# Editing a minibinder against a YdhG-like protein

The target was a YdhG-like domain-containing protein from Actinomycetota.

Target sequence: MAEKTAGLSNDEREAVKQRAAELRAQEKAGKSRAAGEKAVREAIAAMPDDDRVLAEGIDRIVSDVAPHLMPKTWYGFPAYADDAGKIVVFFKAASKFTTRYATLGFEEAAQLDDGDLWVTSFAIISLTPETERTIAQHIRKAAGRE

Starting binder sequence: GFSLDKAKKKLRSIQRALEKASPKEKKKLRALFLAVVELVFELDDNLDPDSPEMVQLLKESRELMKRIERKIQQ

Predicted complex (target, then binder):
């Protein structure tokens, strides 16, 4: 019962390996936009079709409404950082995390503060014109373009 | 081979270095993260689940890894 629960789970071990690889790659390449774009493209290309369609849509929206954000991977999922390197918005594929939905999330650097309550994540099932508009509005605001 | 005493010293060394590091020293913080990852895997690979000391050291090392990540994100 207590034996393997004391150590790292397989999922945690894989996540730590992924993060270490990302930091080693960043040390080698520096703050390269091209390197970050390549990493995001590869991460998206590796997703199952349903997740990939959503991730591609998010990537397109970020490029359109917040082109100053720097793409990168963070624990293997697509992320978009400000000029100080702080993650603003990220996408978690449903298949990677064994969830019913993909997640579009916002970190502390996202400029979404609005009084005492504001959004920090969305569950995404599909991209419709309506959901794309809502997502674009939030990404623009999060990136400081509103 | 694995040495618990060496692992403890490594943890303390990384802790002290993190206390001195500013959030602006990103290269240093990334190096500390990689060092604690190495420590975490070494402890996990050699874990004796019946050793409270090893279990606690792994827990502390995992917490330190998270703390370094938070400082990288500052």
């Amino acid at each position: 019962m207590a034996e393997k629960t004391a150590g790292l789970s397989n999922d945690e071990r894989e996540a730590v390996k992924q993060r270490a690889a990302e930091l080693r790659a960043q040390e080698k390449a520096g703050k390269s936009r091209a390197a970050g774009e390549k990493a995001v493209r590869e991460a998206i290309a590796a997703m199952p079709d349903d997740d990939r369609v959503l991730a591609e849509g998010i990537d397109r929206i970020v490029s359109d409404v917040a082109p100053h954000l720097m793409p990168k991977t963070w624990y293997g999922f697509p992320a978009y950082a400000d000029d100080a390197g702080k993650i603003v918005v990220f996408f978690k594929a449903a298949s990677k995390f064994t969830t019913r939905y993909a997640t579009l999330g916002f970190e502390e650097a996202a400029q979404l503060d609005d009084g005492d309550l504001w959004v920090t994540s969305f569950a995404i099932i599909s991209l419709t014109p309506e959901t794309e508009r809502t997502i674009a509005q939030h990404i623009r605001k999060a990136a400081g373009r509103e | 081979g694995f040495s618990l005493d060496k692992a403890k010293k490594k943890l303390r060394s990384i802790q002290r270095a993190l206390e001195k590091a500013s959030p602006k020293e990103k290269k240093k913080l990334r190096a500390l993260f990689l060092a604690v990852v190495e420590l975490v895997f070494e402890l996990d690979d050699n874990l004796d689940p019946d050793s409270p000391e090893m279990v606690q050291l792994l827990k502390e090392s995992r917490e330190l890894m998270k703390r370094i990540e938070r400082k990288i994100q500052q």

All structures and changes in binding described here were computational predictions, not laboratory measurements.

## Helices 2 and 3 and the binder's loops

The first variant changed the binder with F41→N and E69→M. F41, in helix 2, lay against the target's L8, R13, V16 and K17, while E69, in helix 3, formed a salt bridge with target R19 and a hydrogen bond to Y75. The variant ranked far worse than the starting design, which remained the reference. No reliable complex emerged. Losing either the aromatic ring or the charge could have been responsible.

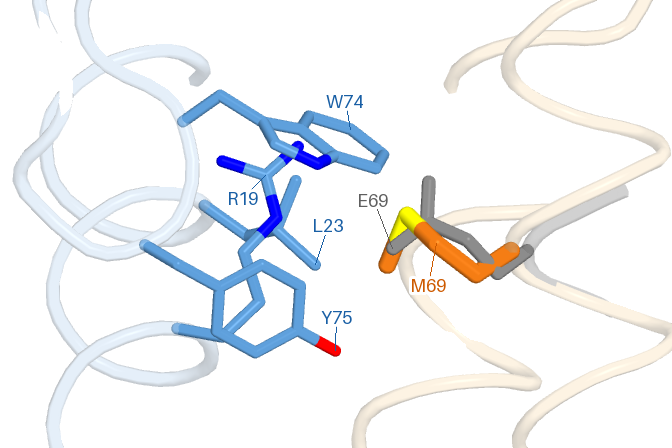
E69→M beside target R19, L23, W74 and Y75, with the old side chain gray, the new one orange and target residues blue. Each close-up shows one of several predicted models, with close polar atoms joined by dashes; a bond that most other predictions lack is treated as absent in the text.

Next came P49→E in a loop and I72→M in helix 3, where neither original residue had steady contact with the target. Predicted affinity increased, and this variant became the reference. E49 reached the target's A6 and M72 met its L23, although binder L58 lost touch with target G7. Methionine's long, flexible side chain plausibly suited the nonpolar L23, but either edit could have supplied the gain.

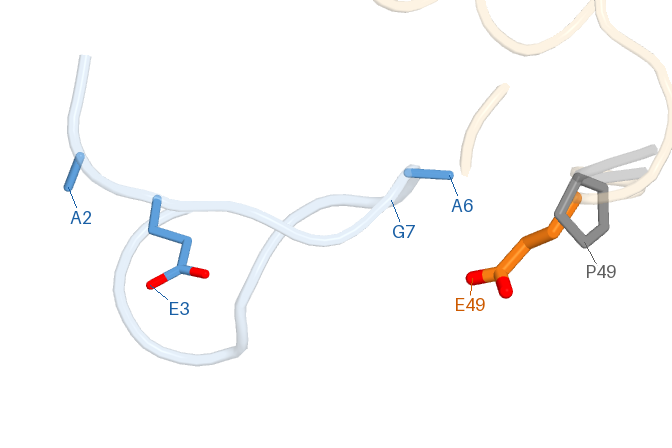
P49→E near target A2, E3, A6 and G7.

F41→L was paired with Q73→A. F41 spanned the target's L8, R13, V16 and K17; Q73, in helix 3, touched target W74 and hydrogen-bonded to the I87 backbone. The modelled interaction got weaker, so neither edit was kept. L41 retained only R13, and A73 had no steady partner. Leucine probably covered too little of the ring's footprint, though the missing hydrogen bond may also have mattered.

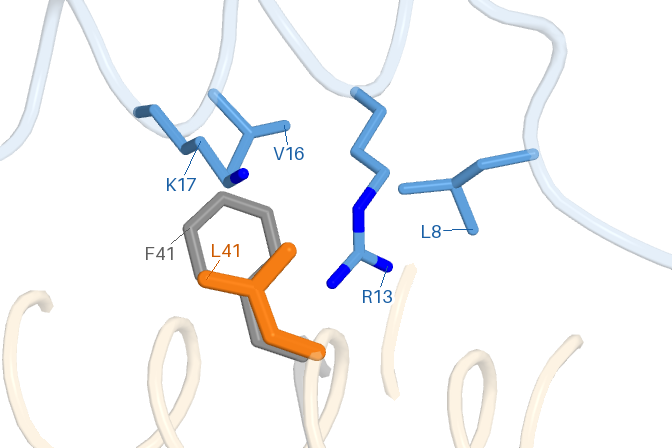
F41→L among target L8, R13, V16 and K17.

G1→S at the binder's N terminus and P52→A in helix 3 altered residues with no lasting target contacts. This variant ranked better and took over as the reference. Neither new residue engaged the target, and binder E49 let go of target A6, so contacts did not explain the gain. Alanine generally favors helices, making an effect on the binder's own fold one possibility.

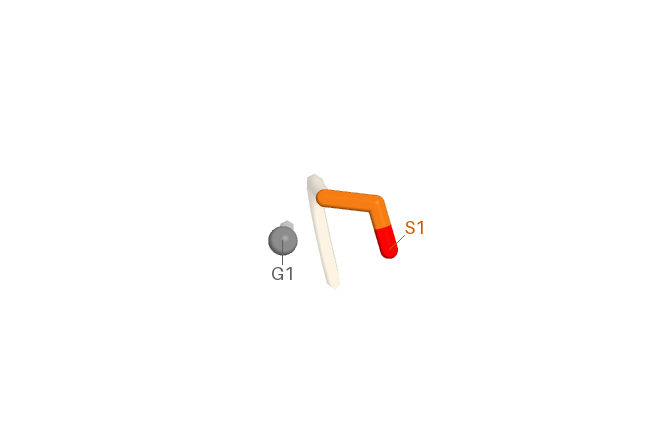
G1→S, with no target residue close enough to draw.

## The target's R19, W74 and Y75, and the binder's periphery

E69→M was then made alone. In the current reference, E69 paired with the target's R19 and both touched and hydrogen-bonded to W74 and Y75. The edit was predicted to diminish binding greatly and was discarded. M69 kept only a contact with target Y75, which binder F33 no longer reached. Methionine has similar length but no charge, suggesting that this site depended on the carboxylate's polar bonds.

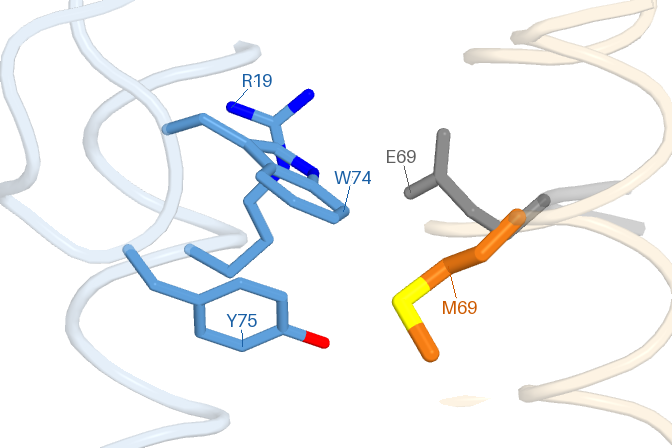
E69→M facing target R19, W74 and Y75.

L18→F in helix 1 and L57→V in helix 3 replaced leucines that made no consistent target contact. Predicted affinity decreased, and the reference stood. The new residues also stayed clear of the target, but binder E69 lost its hydrogen bond to target W74. Altered side-chain shapes may have shifted the binder's helices, though the contacts offered no direct explanation.

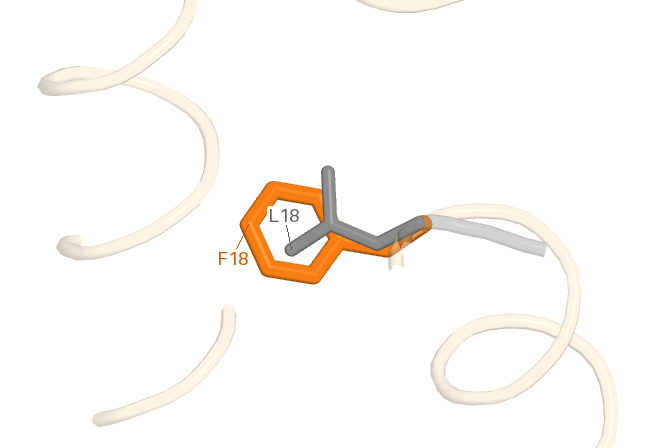
L18→F, with no target residue within drawing range.

E69→L put leucine in place of the glutamate bonded to the target's R19, W74 and Y75. It was predicted to be strongly deleterious and was not retained. L69 only grazed R19 and Y75. Binder F33 exchanged target Y75 for A20, and binder E49 regained target A6. As with methionine, a nonpolar side chain apparently could not replace the salt bridge and hydrogen bonds.

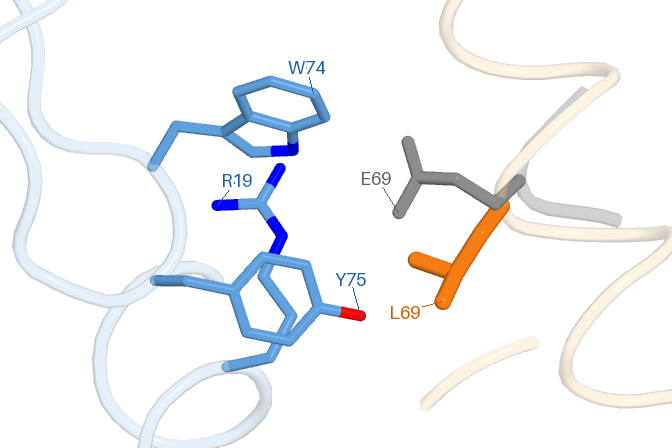
E69→L next to target R19, W74 and Y75.

## The target's N-terminal loop and adjoining helix

L58→E introduced a charge in helix 3, where leucine had rested against the target's L8. The modelled interaction got stronger, making this the new reference. E58 touched target G7 instead, while binder R62 lost its salt bridge to target E12. A polar residue may have suited the edge of this loop, but no new bond accounted for the improvement.

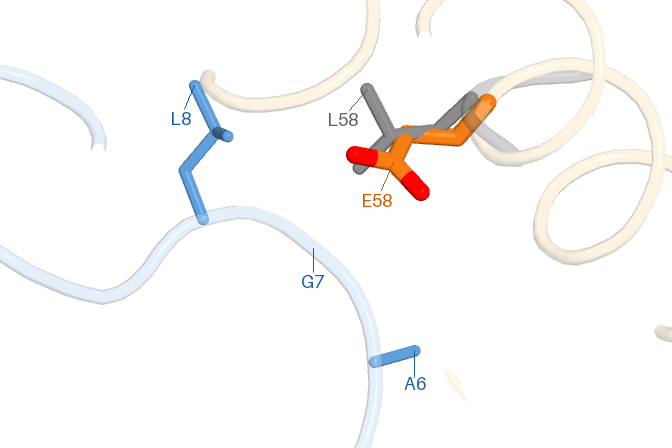
L58→E alongside target A6, G7 and L8.

The following variant combined V37→I and M72→H. V37, in helix 2, sat against the target's V16, and M72 against its L23. The pair ranked far worse and was dropped. The model could not place the binder with confidence. Isoleucine's extra carbon might have crowded a close fit, or the more polar histidine might have suited L23 poorly.

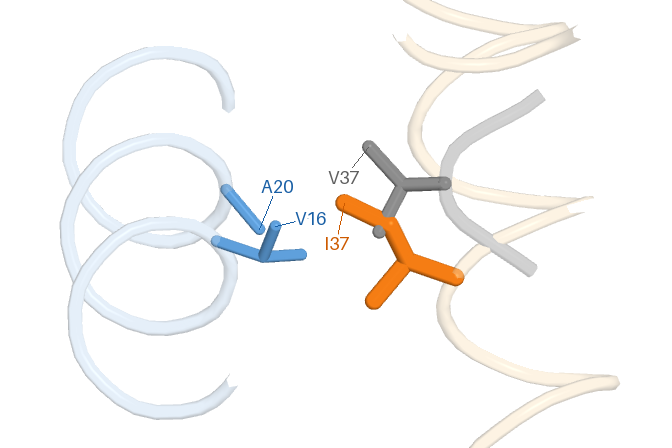
V37→I near target V16 and A20.

L34→Q came with Q73→E. L34, in helix 2, contacted the target's A20 and R24, and Q73 hydrogen-bonded to the backbone of target I87. Predicted affinity fell sharply, leaving the reference unchanged. Q34 kept both neighbors and added hydrogen bonds to R24 and the A20 backbone, whereas E73 merely brushed target W74 and K86. Binder K27, F33 and E69 also lost contacts, though R30 gained one. The new hydrogen bonds seemingly could not offset the loss of leucine's nonpolar surface, glutamine's backbone bond, or both.

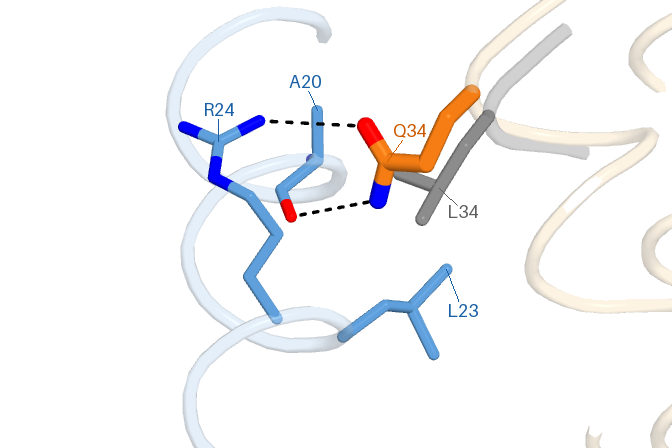
L34→Q beside target A20, L23 and R24.

V40→A shortened a helix 2 residue touching the target's L8, and E58→R reversed the charge beside target G7. Together they were predicted to diminish binding and were set aside. A40 lost L8, while R58 touched target A6 and hydrogen-bonded to the T5 backbone. Binder V55, K59 and R62 gained contacts with that loop, but L47 lost target A6, D44 its salt bridge to target K4, and F33 target Y75. Uncovering L8 or rearranging the loop could each explain the decline.

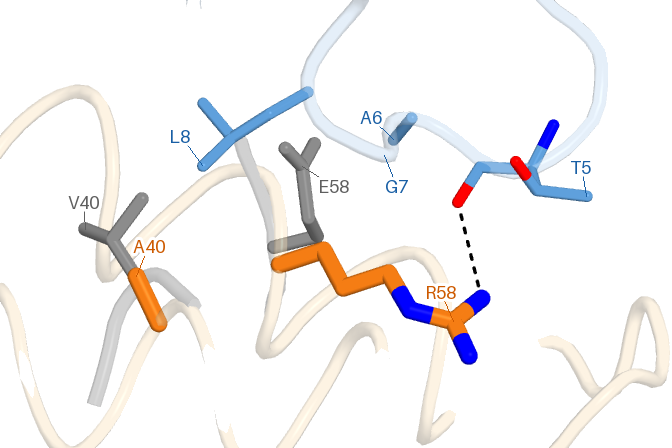
E58→R and V40→A around target T5, A6, G7 and L8.

F33→H and E58→P were tried together. F33, in helix 2, lay against the target's R19, L23 and Y75, and E58 bordered its G7. The combination was predicted to be highly deleterious and went no further. No dependable binding arrangement was found. Proline within helix 3 could have broken its backbone hydrogen bonding, and histidine offered less nonpolar surface than phenylalanine.

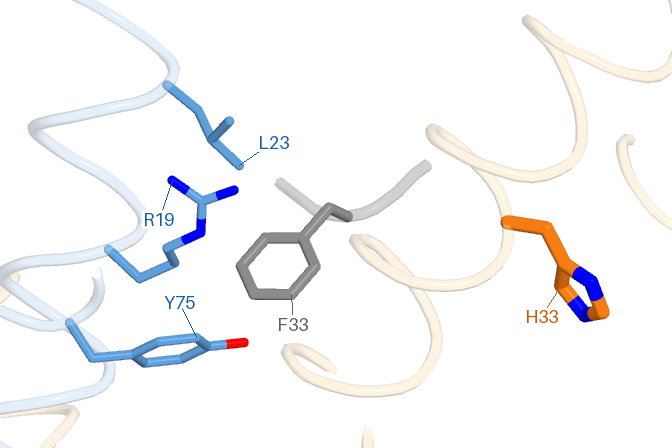
F33→H near target R19, L23 and Y75, with the variant overlaid on the reference's pose.

M65→V, on its own, changed the helix 3 residue that met the target's V16. It ranked far worse, so methionine stayed. The binder's position on the target became uncertain. Valine is shorter and branches close to the backbone, so it probably could not reach as methionine did, and it may have made the helix less stable.

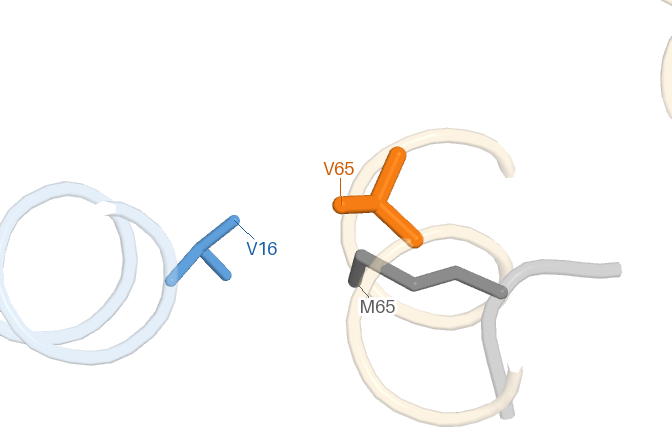
M65→V near target V16, with the variant superimposed on the reference's pose.

## The face of helix 2 and its surroundings

L34→F and D44→A both lay in helix 2. L34 touched the target's A20 and R24; D44 formed salt bridges with target K4 and R13, contacted L8 and hydrogen-bonded to its backbone. The modelled interaction got much weaker, and the edits were rejected. F34 traded A20 for L23, and A44 hardly reached R13. Binder K27, F33 and E69 lost contacts too. Removing aspartate's polar network was a likely cause, though the bulky ring may have contributed.

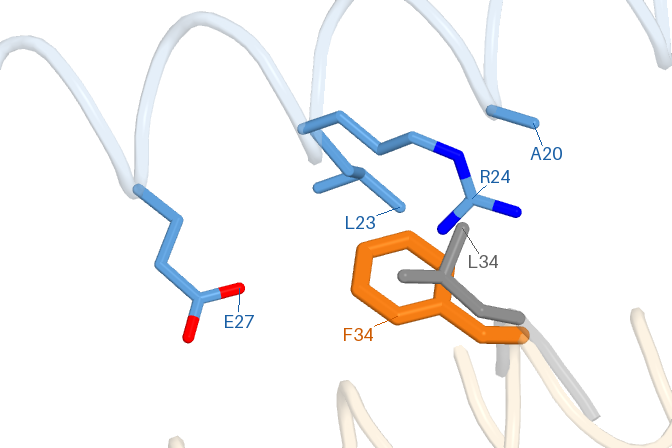
L34→F among target A20, L23, R24 and E27.

S22→K and D50→G changed loop residues without steady target partners. They were predicted to be about neutral, and the reference was kept. Neither replacement engaged the target, although binder D44 no longer rested against target L8. These loop positions appeared tolerant, at least of this pair.

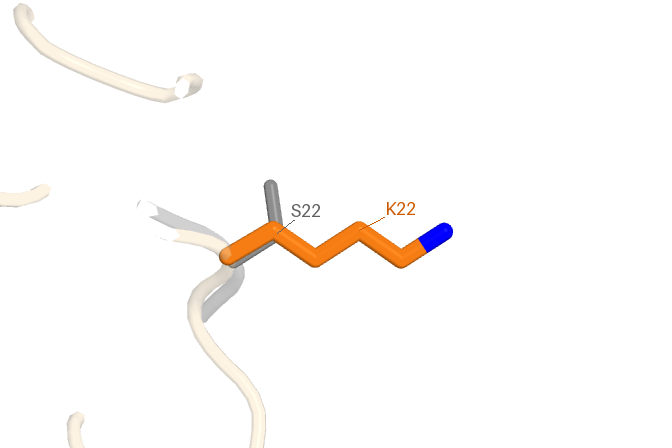
S22→K, with no target residue near enough to show.

F33→I accompanied E49→Q. F33 covered the target's R19, L23 and Y75, while E49 only skimmed its K4, T5 and A6. This variant ranked worse and was not carried forward. I33 held only L23, and Q49 settled against A6, hydrogen-bonding to its backbone. Binder R30 and L34 gained contacts, but K27, D44 and E69 lost some. Isoleucine probably lacked the ring's breadth, although the edits were not tested separately.

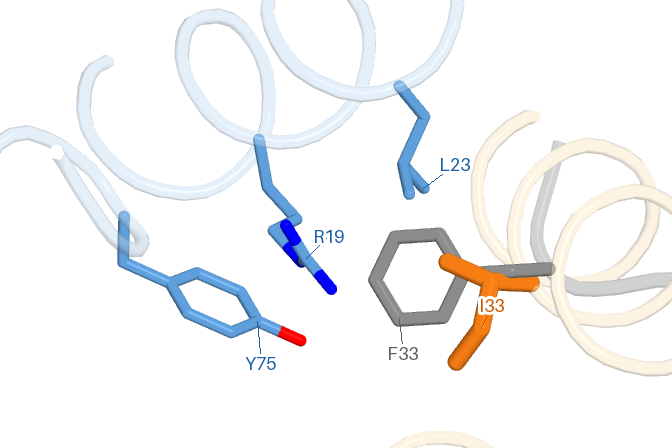
F33→I facing target R19, L23 and Y75.

V37→Y and E69→Y placed tyrosines where valine had met the target's V16 and glutamate had bonded to its R19, W74 and Y75. Predicted affinity decreased steeply, and the reference held. No credible complex was modelled. Losing the carboxylate fitted the earlier results at position 69, and a large ring at 37 may have added crowding.

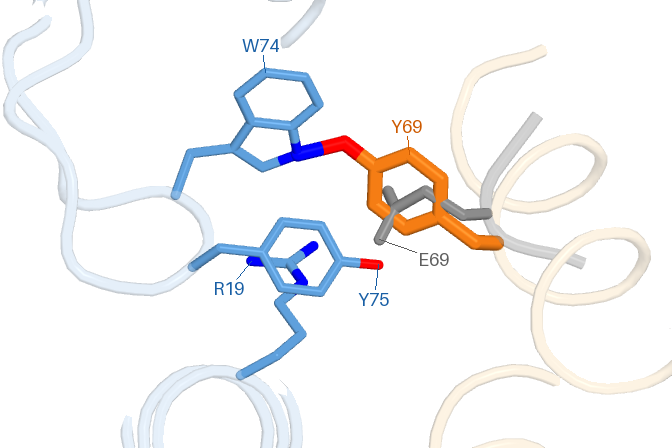
E69→Y beside target R19, W74 and Y75.

## The whole interface

The best design carried G1→S, P49→E, P52→A, L58→E and I72→M, and ranked far better than the start, with a confidently predicted interface.

Final binder sequence: SFSLDKAKKKLRSIQRALEKASPKEKKKLRALFLAVVELVFELDDNLDEDSAEMVQLEKESRELMKRIERKMQQ

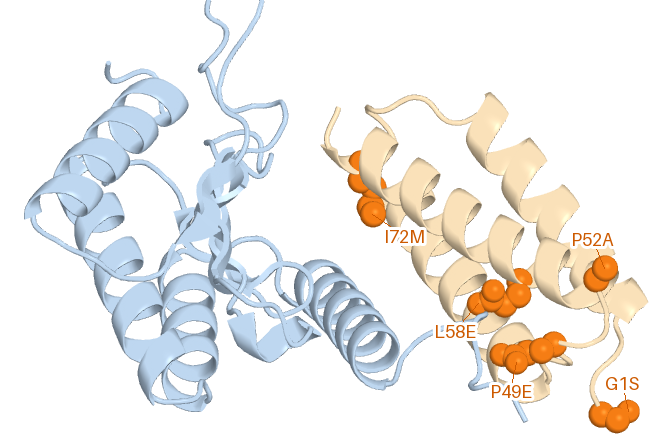
The final complex, with the target pale blue, the binder pale orange and side chains that differ from the start as orange spheres.

The predictions favored nonpolar side chains along the target's L8, V16, A20 and L23. Binder F33 and F41 supplied broad rings, L34, V37 and V40 compact aliphatic groups, and M65 and M72 flexible reach. Only M65 was tested alone, so support for the others came from paired edits and contacts.

Around this strip, the predictions favored matched polar partners, most clearly a glutamate at binder position 69 for target R19, W74 and Y75. Binder D44 engaged target K4, R13 and the L8 backbone, D45 paired with target R13, R30 with target E27, and Q73 bonded to the target's I87 backbone. Glutamate was preferred over leucine at binder position 58.

The predictions argued against nonpolar replacements for E69 and against valine at 65. Less conclusively, they disfavored shrinking F33, V40 or F41, enlarging V37, replacing L34, D44 or Q73, and putting proline within helix 3. New hydrogen bonds did not guarantee better predicted binding when established contacts were lost alongside them.